# A nanobody against a Cellulomonas luciferase-like protein

The target is a luciferase-like domain-containing protein from Cellulomonas, possibly just one domain of it.

Target sequence: MSYAIIGGQPASFAPLVDLYREAYAASTRPGRPAEPHVSVAGIGFVADDGRAARDLFYPYWHESMRRIASERGFAQPNRIAFEAQSARGGAFFVGHPEEVAERVVALHAVLGHDRQAFQMDLSGVPQRESMHAIELLGTRVAPLVREALGA

Starting nanobody: QVQLVETGGGLVQAGGSLRLSCAASGSTSSINAMGWFRQAPGKEREFVATITRSDGNTYYADSVKGRFTISRDNGKNMVYLQMHSLKPEDTAIYYCAAVRLISIFIGRDDEYWGQGTQVTVSS

Predicted starting complex, target first:
Amino acid sequence: MSYAIIGGQPASFAPLVDLYREAYAASTRPGRPAEPHVSVAGIGFVADDGRAARDLFYPYWHESMRRIASERGFAQPNRIAFEAQSARGGAFFVGHPEEVAERVVALHAVLGHDRQAFQMDLSGVPQRESMHAIELLGTRVAPLVREALGA
Amino acid sequence: QVQLVETGGGLVQAGGSLRLSCAASGSTSSINAMGWFRQAPGKEREFVATITRSDGNTYYADSVKGRFTISRDNGKNMVYLQMHSLKPEDTAIYYCAAVRLISIFIGRDDEYWGQGTQVTVSS
């Protein structure tokens, strides 16, 4: 099961994940994997400095959300909402490696998901900064998460 | 239901200081961030500063960075905007705003706004 979480409070998905696991445990479908698999995808962006990450990412997020908001009835994007979403407990994993890793670990404590994916390719983010974010994800964030979770 | 009331506006000479206050009442424990916007006559409303509840992180518009400081009083649901080195260009109605993230609805946030307080900076 895969969940795409692009806003709100990610921990509020816990009842949906529990319901999926209960249904999976009750399933008798032949050939199914022995264990259910839960993946979560969220908005993420990593830079060496947390404020720099949020400042770089915000204008691209703002433009993308402005286009979507009128189509789906979402609130118009603003900086206060972006900062709220990028803080602890919000949906955005946007910051430096240690704070992003901490937020992944915190969400794992609530959801117990097997995979965390980040959508970083929002419209127009410069290629150099996107490639550096991917590098930091693999070299800094992932090892920190594995260490915190005992892997 | 959240209500926001701004105080502290007024007339000040260029180079002077003011402190704006925003009192939040109602269901305030669910507020995720608070901040300030301003609107000068004939201009669009613009962002000034924000502070987050969970992390206490602050962010400032470039035009006020180094001159304005946002802070909060955890026990009183108060947010403050300390303004120094005021310029005539800072003349505007200043609005307090608050954001509450909706638990299970992606992209739907509650936004709350005060009625605003006038700041006038004379040269």

The site centres on the target's helix from R79 to A84, flanked by loop residues I6, Q9, N78, A87 and R88. Numbering runs sequentially along each chain and follows no antibody scheme. All structures and binding changes here are computational predictions, not measurements.

Every change is made in the nanobody. Each mutant is built on and compared with the template, the best design so far.

## CDR2 and CDR3

What happens with N to Q at position 57 and S to P at position 103? Predicted affinity rises, and this mutant becomes the template. CDR2 position 57 has no stable contact in either form. In CDR3, S103 only grazed the target's G8 and Q9, whereas P103 forms a main-chain hydrogen bond with Q9. Proline may steady the loop, though neither change is tested alone.

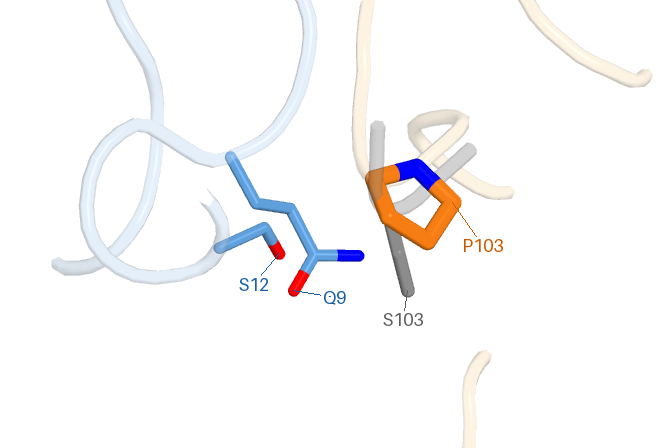
S to P at position 103 beside the target's Q9 and S12, with the old side chain gray, the new one orange and target residues blue. Here and below, any dashes link polar atoms that lie close in one sampled model; some don't hold up in repeat predictions, and the text doesn't count them.

How do D to K at position 55, Y to Q at position 59 and R to I at position 108 fare? Predicted affinity falls sharply, and no reliable complex is modelled. The binder's Y59 lay against the target's R51, R79 and E83, a surface glutamine may cover poorly. Its D55 touched the target's A87, and its R108 the target's F74, so any of these changes could matter.

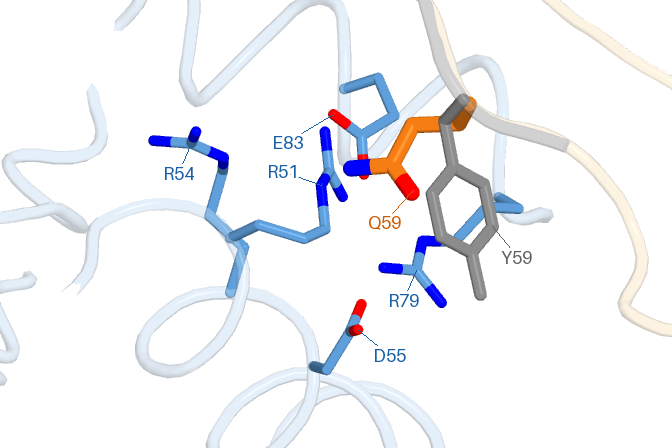
Y to Q at position 59, overlaid on the template's pose, with the target's R51, R79 and E83.

What about L to I at position 101 with G to K at position 107? The pair is predicted to be severely damaging, leaving no dependable binding pose. L101 rested on the target's G8, A84 and Q85, and isoleucine's earlier branching may fit less well. Lysine also brings charge near the target's hydrophobic M65 and F74.

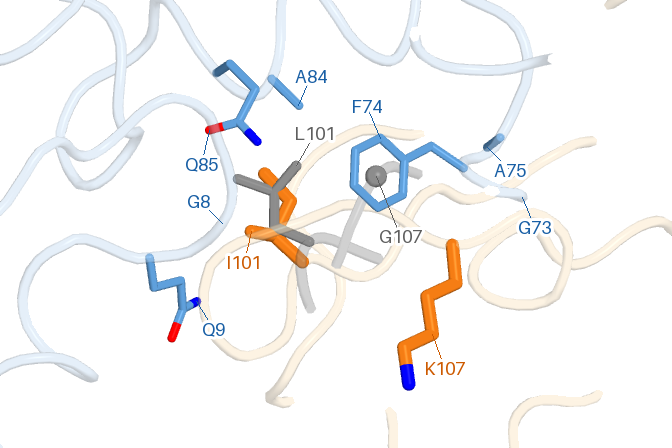
L to I at position 101 and G to K at position 107, with the target's Q9, F74, A84 and Q85.

What follows from Q to R at position 57 and G to F at position 107? Predicted affinity is higher, and both changes enter the template. R57 gains salt bridges to the target's E83 and E99 and a hydrogen bond to its S86 backbone, despite lying near its positive R54. Where glycine hardly made contact, F107 nestles against the target's I6, I68, R72 and F74. Both changes plausibly contribute.

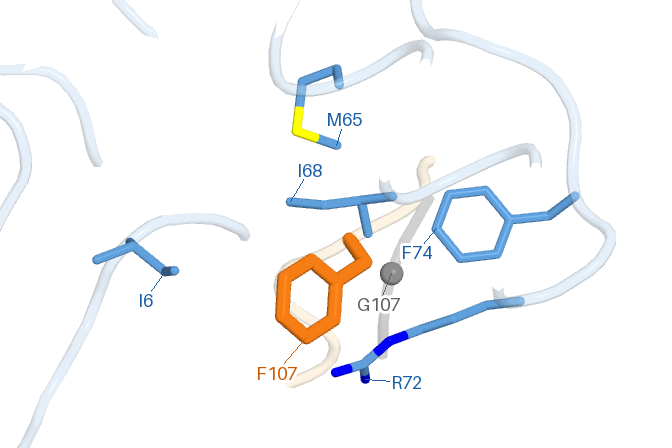
G to F at position 107 among the target's I6, M65, I68, R72 and F74.

## CDR1 and the CDR3 contacts

How does the template respond to G to L at position 35 and I to V at position 104? Predicted affinity falls steeply, with no convincing pose. G35, in CDR1, sits at the edge of the target's I80, where leucine may lack room. Valine also shortens the side chain that met the target's S12 and F13.

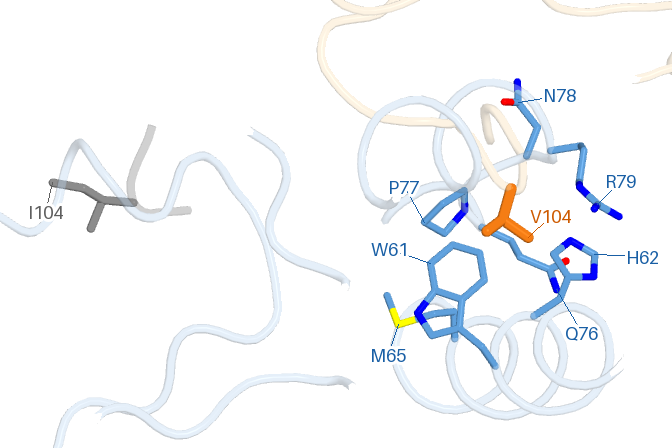
I to V at position 104, overlaid on the template's pose, with the target's W61, H62, M65 and N78.

What is the effect of N to D at position 32 and D to G at position 109? Predicted affinity is lower. Position 32 still skims the target's Q9 and A84, while position 109 gives up faint contact with its P77 and A81. The binder's L101 also loses its backbone hydrogen bond to Q9, perhaps because glycine loosens CDR3.

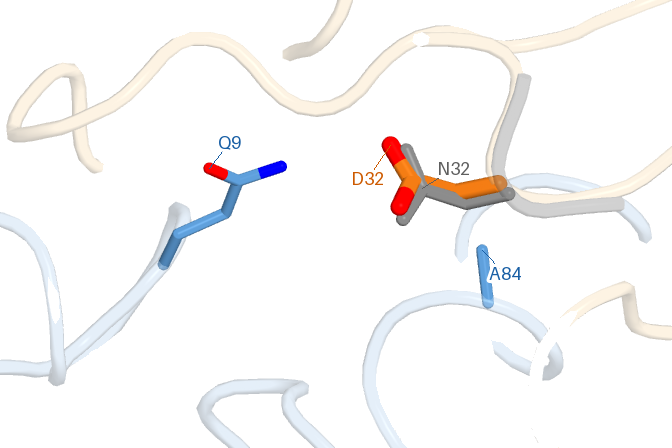
N to D at position 32 near the target's Q9 and A84.

Where do T to A at position 58 and L to G at position 101 lead? Predicted affinity is far lower, and the model finds no trustworthy pose. T58 only brushed the target's R51. The likelier cause is glycine, which removes the side chain covering the target's A84 and Q85.

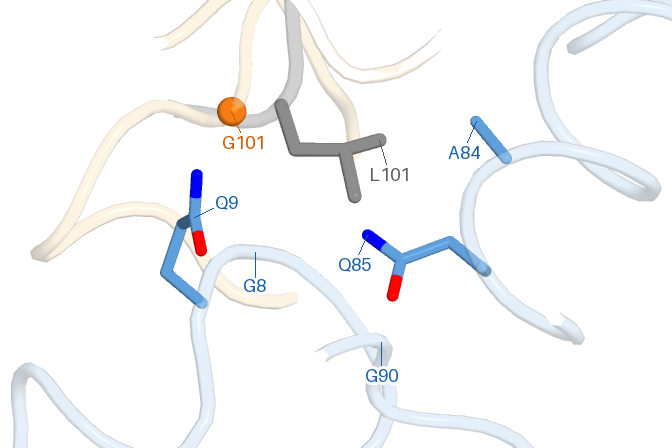
L to G at position 101, with the target's Q9, A84 and Q85.

## The middle of CDR3

What do S to E at position 54 and F to V at position 105 do? They are predicted to be tolerated, with little net effect, and the template stays. E54 still touches the target's R88 but loses serine's hydrogen bond to its backbone. V105 gains a main-chain hydrogen bond with the target's G8, which phenylalanine merely grazed. These effects may cancel.

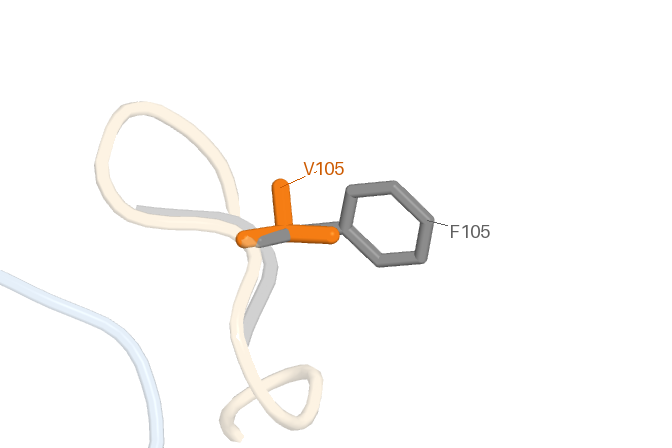
F to V at position 105, with no target residue close enough to draw.

And I to F at position 104 with I to V at position 106? Predicted affinity is about unchanged, so neither is kept. F104 reaches the target's L16 as well as S12 and F13. The smaller V106 holds on to the target's I6 but lets go of G7, possibly offsetting that gain.

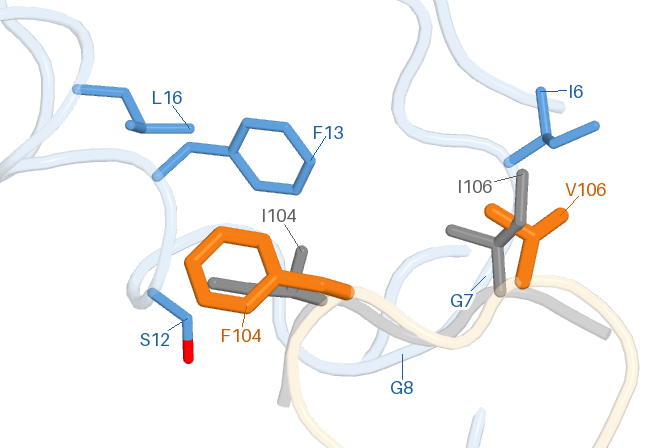
I to F at position 104 and I to V at position 106, with the target's I6, G7, F13 and L16.

What comes of D to M at position 55, I to W at position 104 and F to Y at position 107? Together they are predicted to be highly damaging, and no credible pose remains. Tryptophan may be too large beside the target's S12 and F13, or tyrosine's hydroxyl may be unwelcome near its I6, I68 and F74. Methionine also removes a CDR2 charge beside the target's A87.

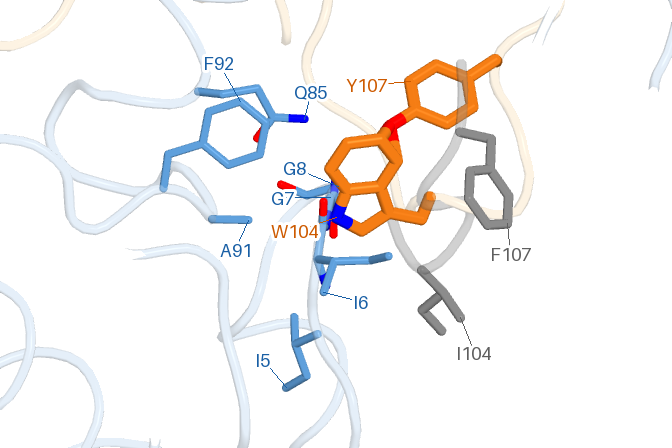
F to Y at position 107 and I to W at position 104, overlaid on the template's pose, with the target's I6, Q85 and F92.

How does a mutant with I to F at position 104, F to D at position 105 and I to L at position 106 compare? Predicted affinity rises, making this the new template. F104 again reaches the target's L16, but now L106 retains both I6 and G7. D105 bonds to the target's G8 through the main chain, as valine did, so that bond does not require an acidic side chain. Phenylalanine at 104 brought no net gain alongside V106, which suggests its neighbours matter.

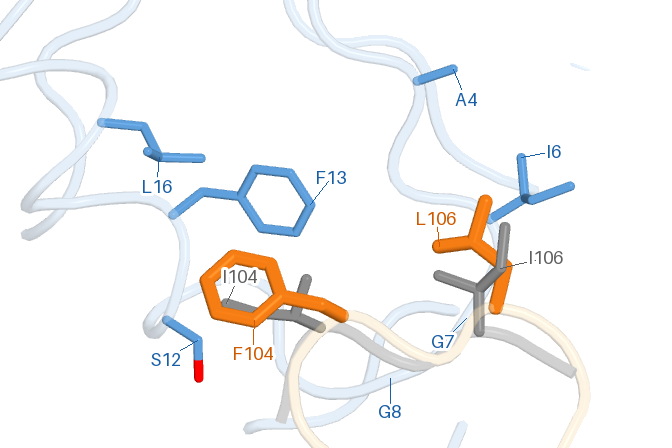
I to F at position 104 and I to L at position 106, with the target's I6, G7, F13 and L16.

What happens with G to L at position 35 and D to L at position 105? Predicted affinity falls drastically, and the pose becomes unreliable. Position 105 has already accommodated hydrophobic residues, so suspicion rests more on L35, which may again be crowding the space near the target's I80.

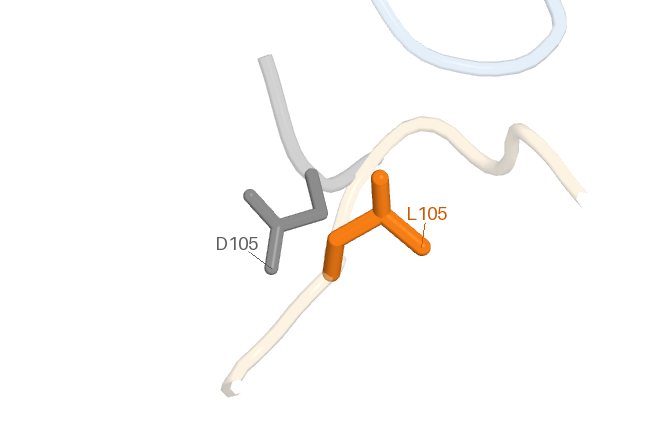
D to L at position 105, overlaid on the template's pose, with no target residue near enough to draw.

What about R to E at position 57, F to L at position 107 and R to Y at position 108? Predicted affinity is much lower. E57 pairs with the target's R54 but forfeits arginine's links to S86 and E99. L107 keeps the target's I68, R72 and F74 while losing I6 and M65, and Y108 still meets F74. The new salt bridge apparently cannot make up for the losses.

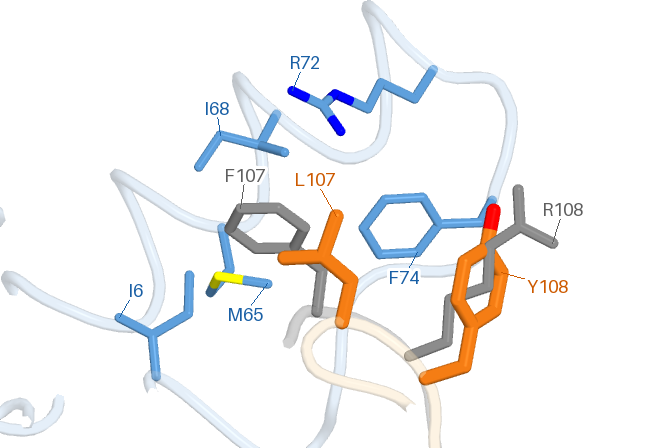
F to L at position 107 and R to Y at position 108, with the target's I6, M65, I68, R72 and F74.

## Around the target's central helix

How do Y to W at position 59 and L to M at position 101 fare? Predicted affinity holds roughly level, and the template is unchanged. W59 still lies on the target's R79 and E83 and hydrogen-bonds to the target's D55, though the bond to R79 goes. M101 keeps the target's Q9 and Q85 but loses A84. Broadly similar side chains seem to preserve enough of the fit.

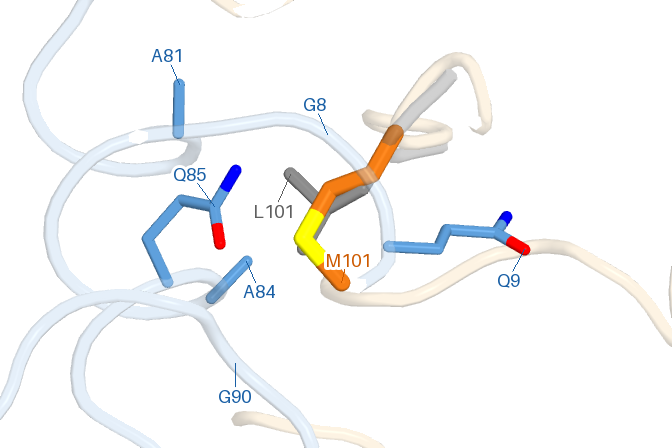
L to M at position 101, with the target's Q9, A84 and Q85.

What results from T to K at position 50 and A to V at position 97? Predicted affinity drops heavily, without a well-defined pose. T50 sat against the target's I80 and E83, and A97 at the fringe of I80. Lysine could in principle pair with E83, but both replacements add bulk where space is probably tight.

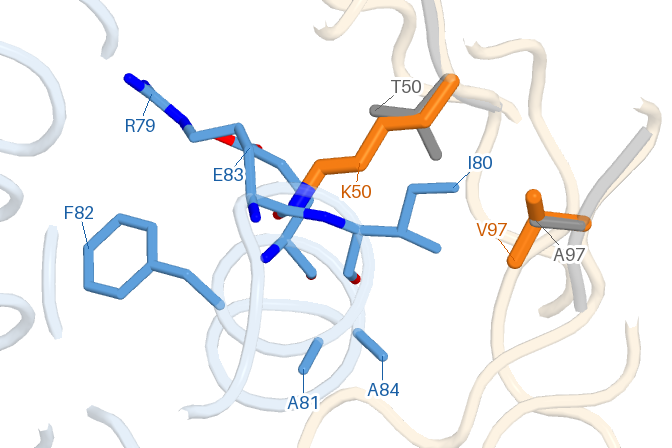
T to K at position 50 and A to V at position 97, overlaid on the template's pose, with the target's I80, E83 and A84.

What is the effect of S to Y at position 54, L to Q at position 101 and L to G at position 106? The combination is predicted to be damaging. Q101 adds hydrogen bonds to the target's Q85 and A84 backbone. However, Y54 loses the bond to the target's R88, and G106 scarcely reaches its I6 and G7. Extra polar contacts in one place need not repay losses elsewhere.

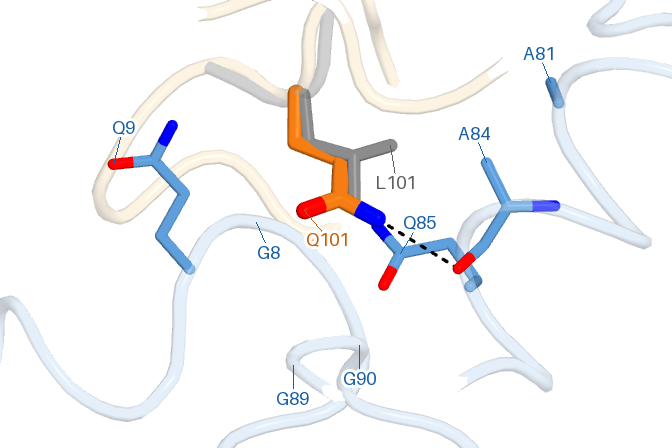
L to Q at position 101, with the target's G8, Q9, A84 and Q85.

Where do T to P at position 50, D to E at position 55 and L to R at position 101 lead? Predicted affinity is markedly lower. P50 and E55 keep their predecessors' contacts, but R101 loses the target's A84 and the backbone bond to Q9. The binder's F47 also slips off I80, and its Y59 stops hydrogen-bonding to R79, suggesting a wider disturbance.

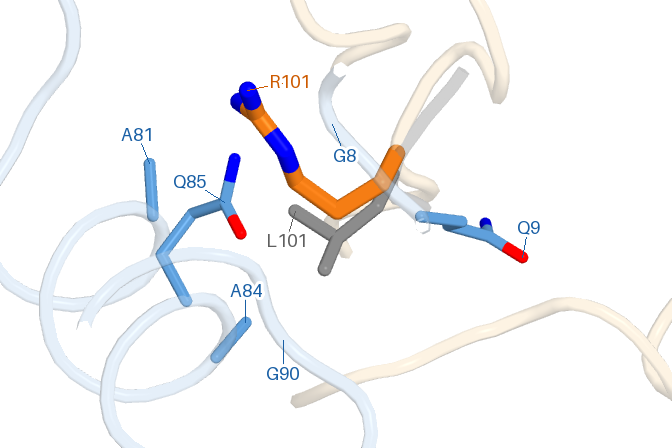
L to R at position 101, with the target's Q9, A84 and Q85.

What follows from G to D at position 35, L to I at position 106 and F to T at position 107? Predicted affinity falls a long way, and no pose is reliable. Isoleucine served at 106 in earlier templates, making it the least likely cause. Aspartate puts charge near the target's I80, and threonine removes the ring that spanned its I6, M65, I68, R72 and F74.

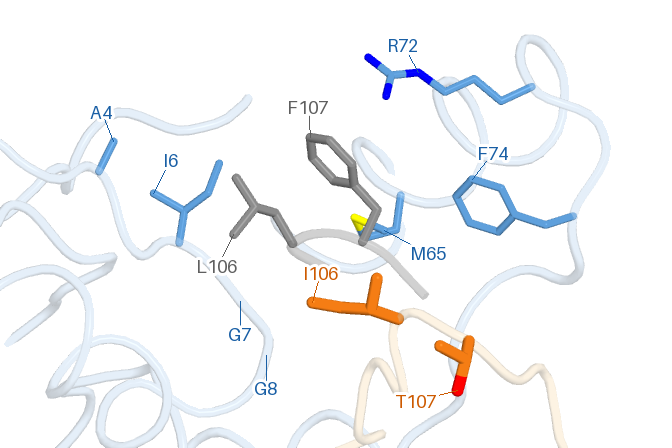
L to I at position 106 and F to T at position 107, overlaid on the template's pose, with the target's I6, M65, R72 and F74.

## What this target wants

The best design is the template carrying R57, P103, F104, D105, L106 and F107. Its predicted affinity is far higher than the starting nanobody's, and its interface is modelled with confidence.

Final sequence: QVQLVETGGGLVQAGGSLRLSCAASGSTSSINAMGWFRQAPGKEREFVATITRSDGRTYYADSVKGRFTISRDNGKNMVYLQMHSLKPEDTAIYYCAAVRLIPFDLFRDDEYWGQGTQVTVSS

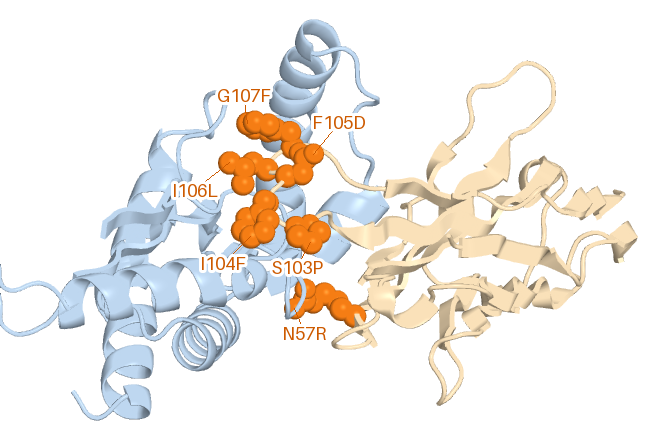
The final complex, with the target pale blue, the binder pale orange and side chains that differ from the start as orange spheres.

The predictions favor a CDR3 with well-fitted hydrophobic side chains: F104 on the target's F13 and L16, L106 on its I6 and G7, and F107 in the patch around its I68 and F74. Binder position 101 suits leucine or methionine, with a backbone bond to the target's Q9. P103 sits against Q9, while position 105 contributes through its main chain.

The target's I80 is held by the binder's F37, F47, T50 and V99. In CDR2, the predictions favor R57 reaching the target's S86 and E99, an aromatic residue at 59 against its R79 and E83, and S54 and D55 bonding to its R88 backbone.

Every mutant combines changes, so the cautions are inferences. The predictions argue against adding bulk or charge at binder positions 35, 50 and 97, stripping the side chain from 101 or 106, putting arginine at 101 or tryptophan at 104, reversing the charge at 57, and replacing F107.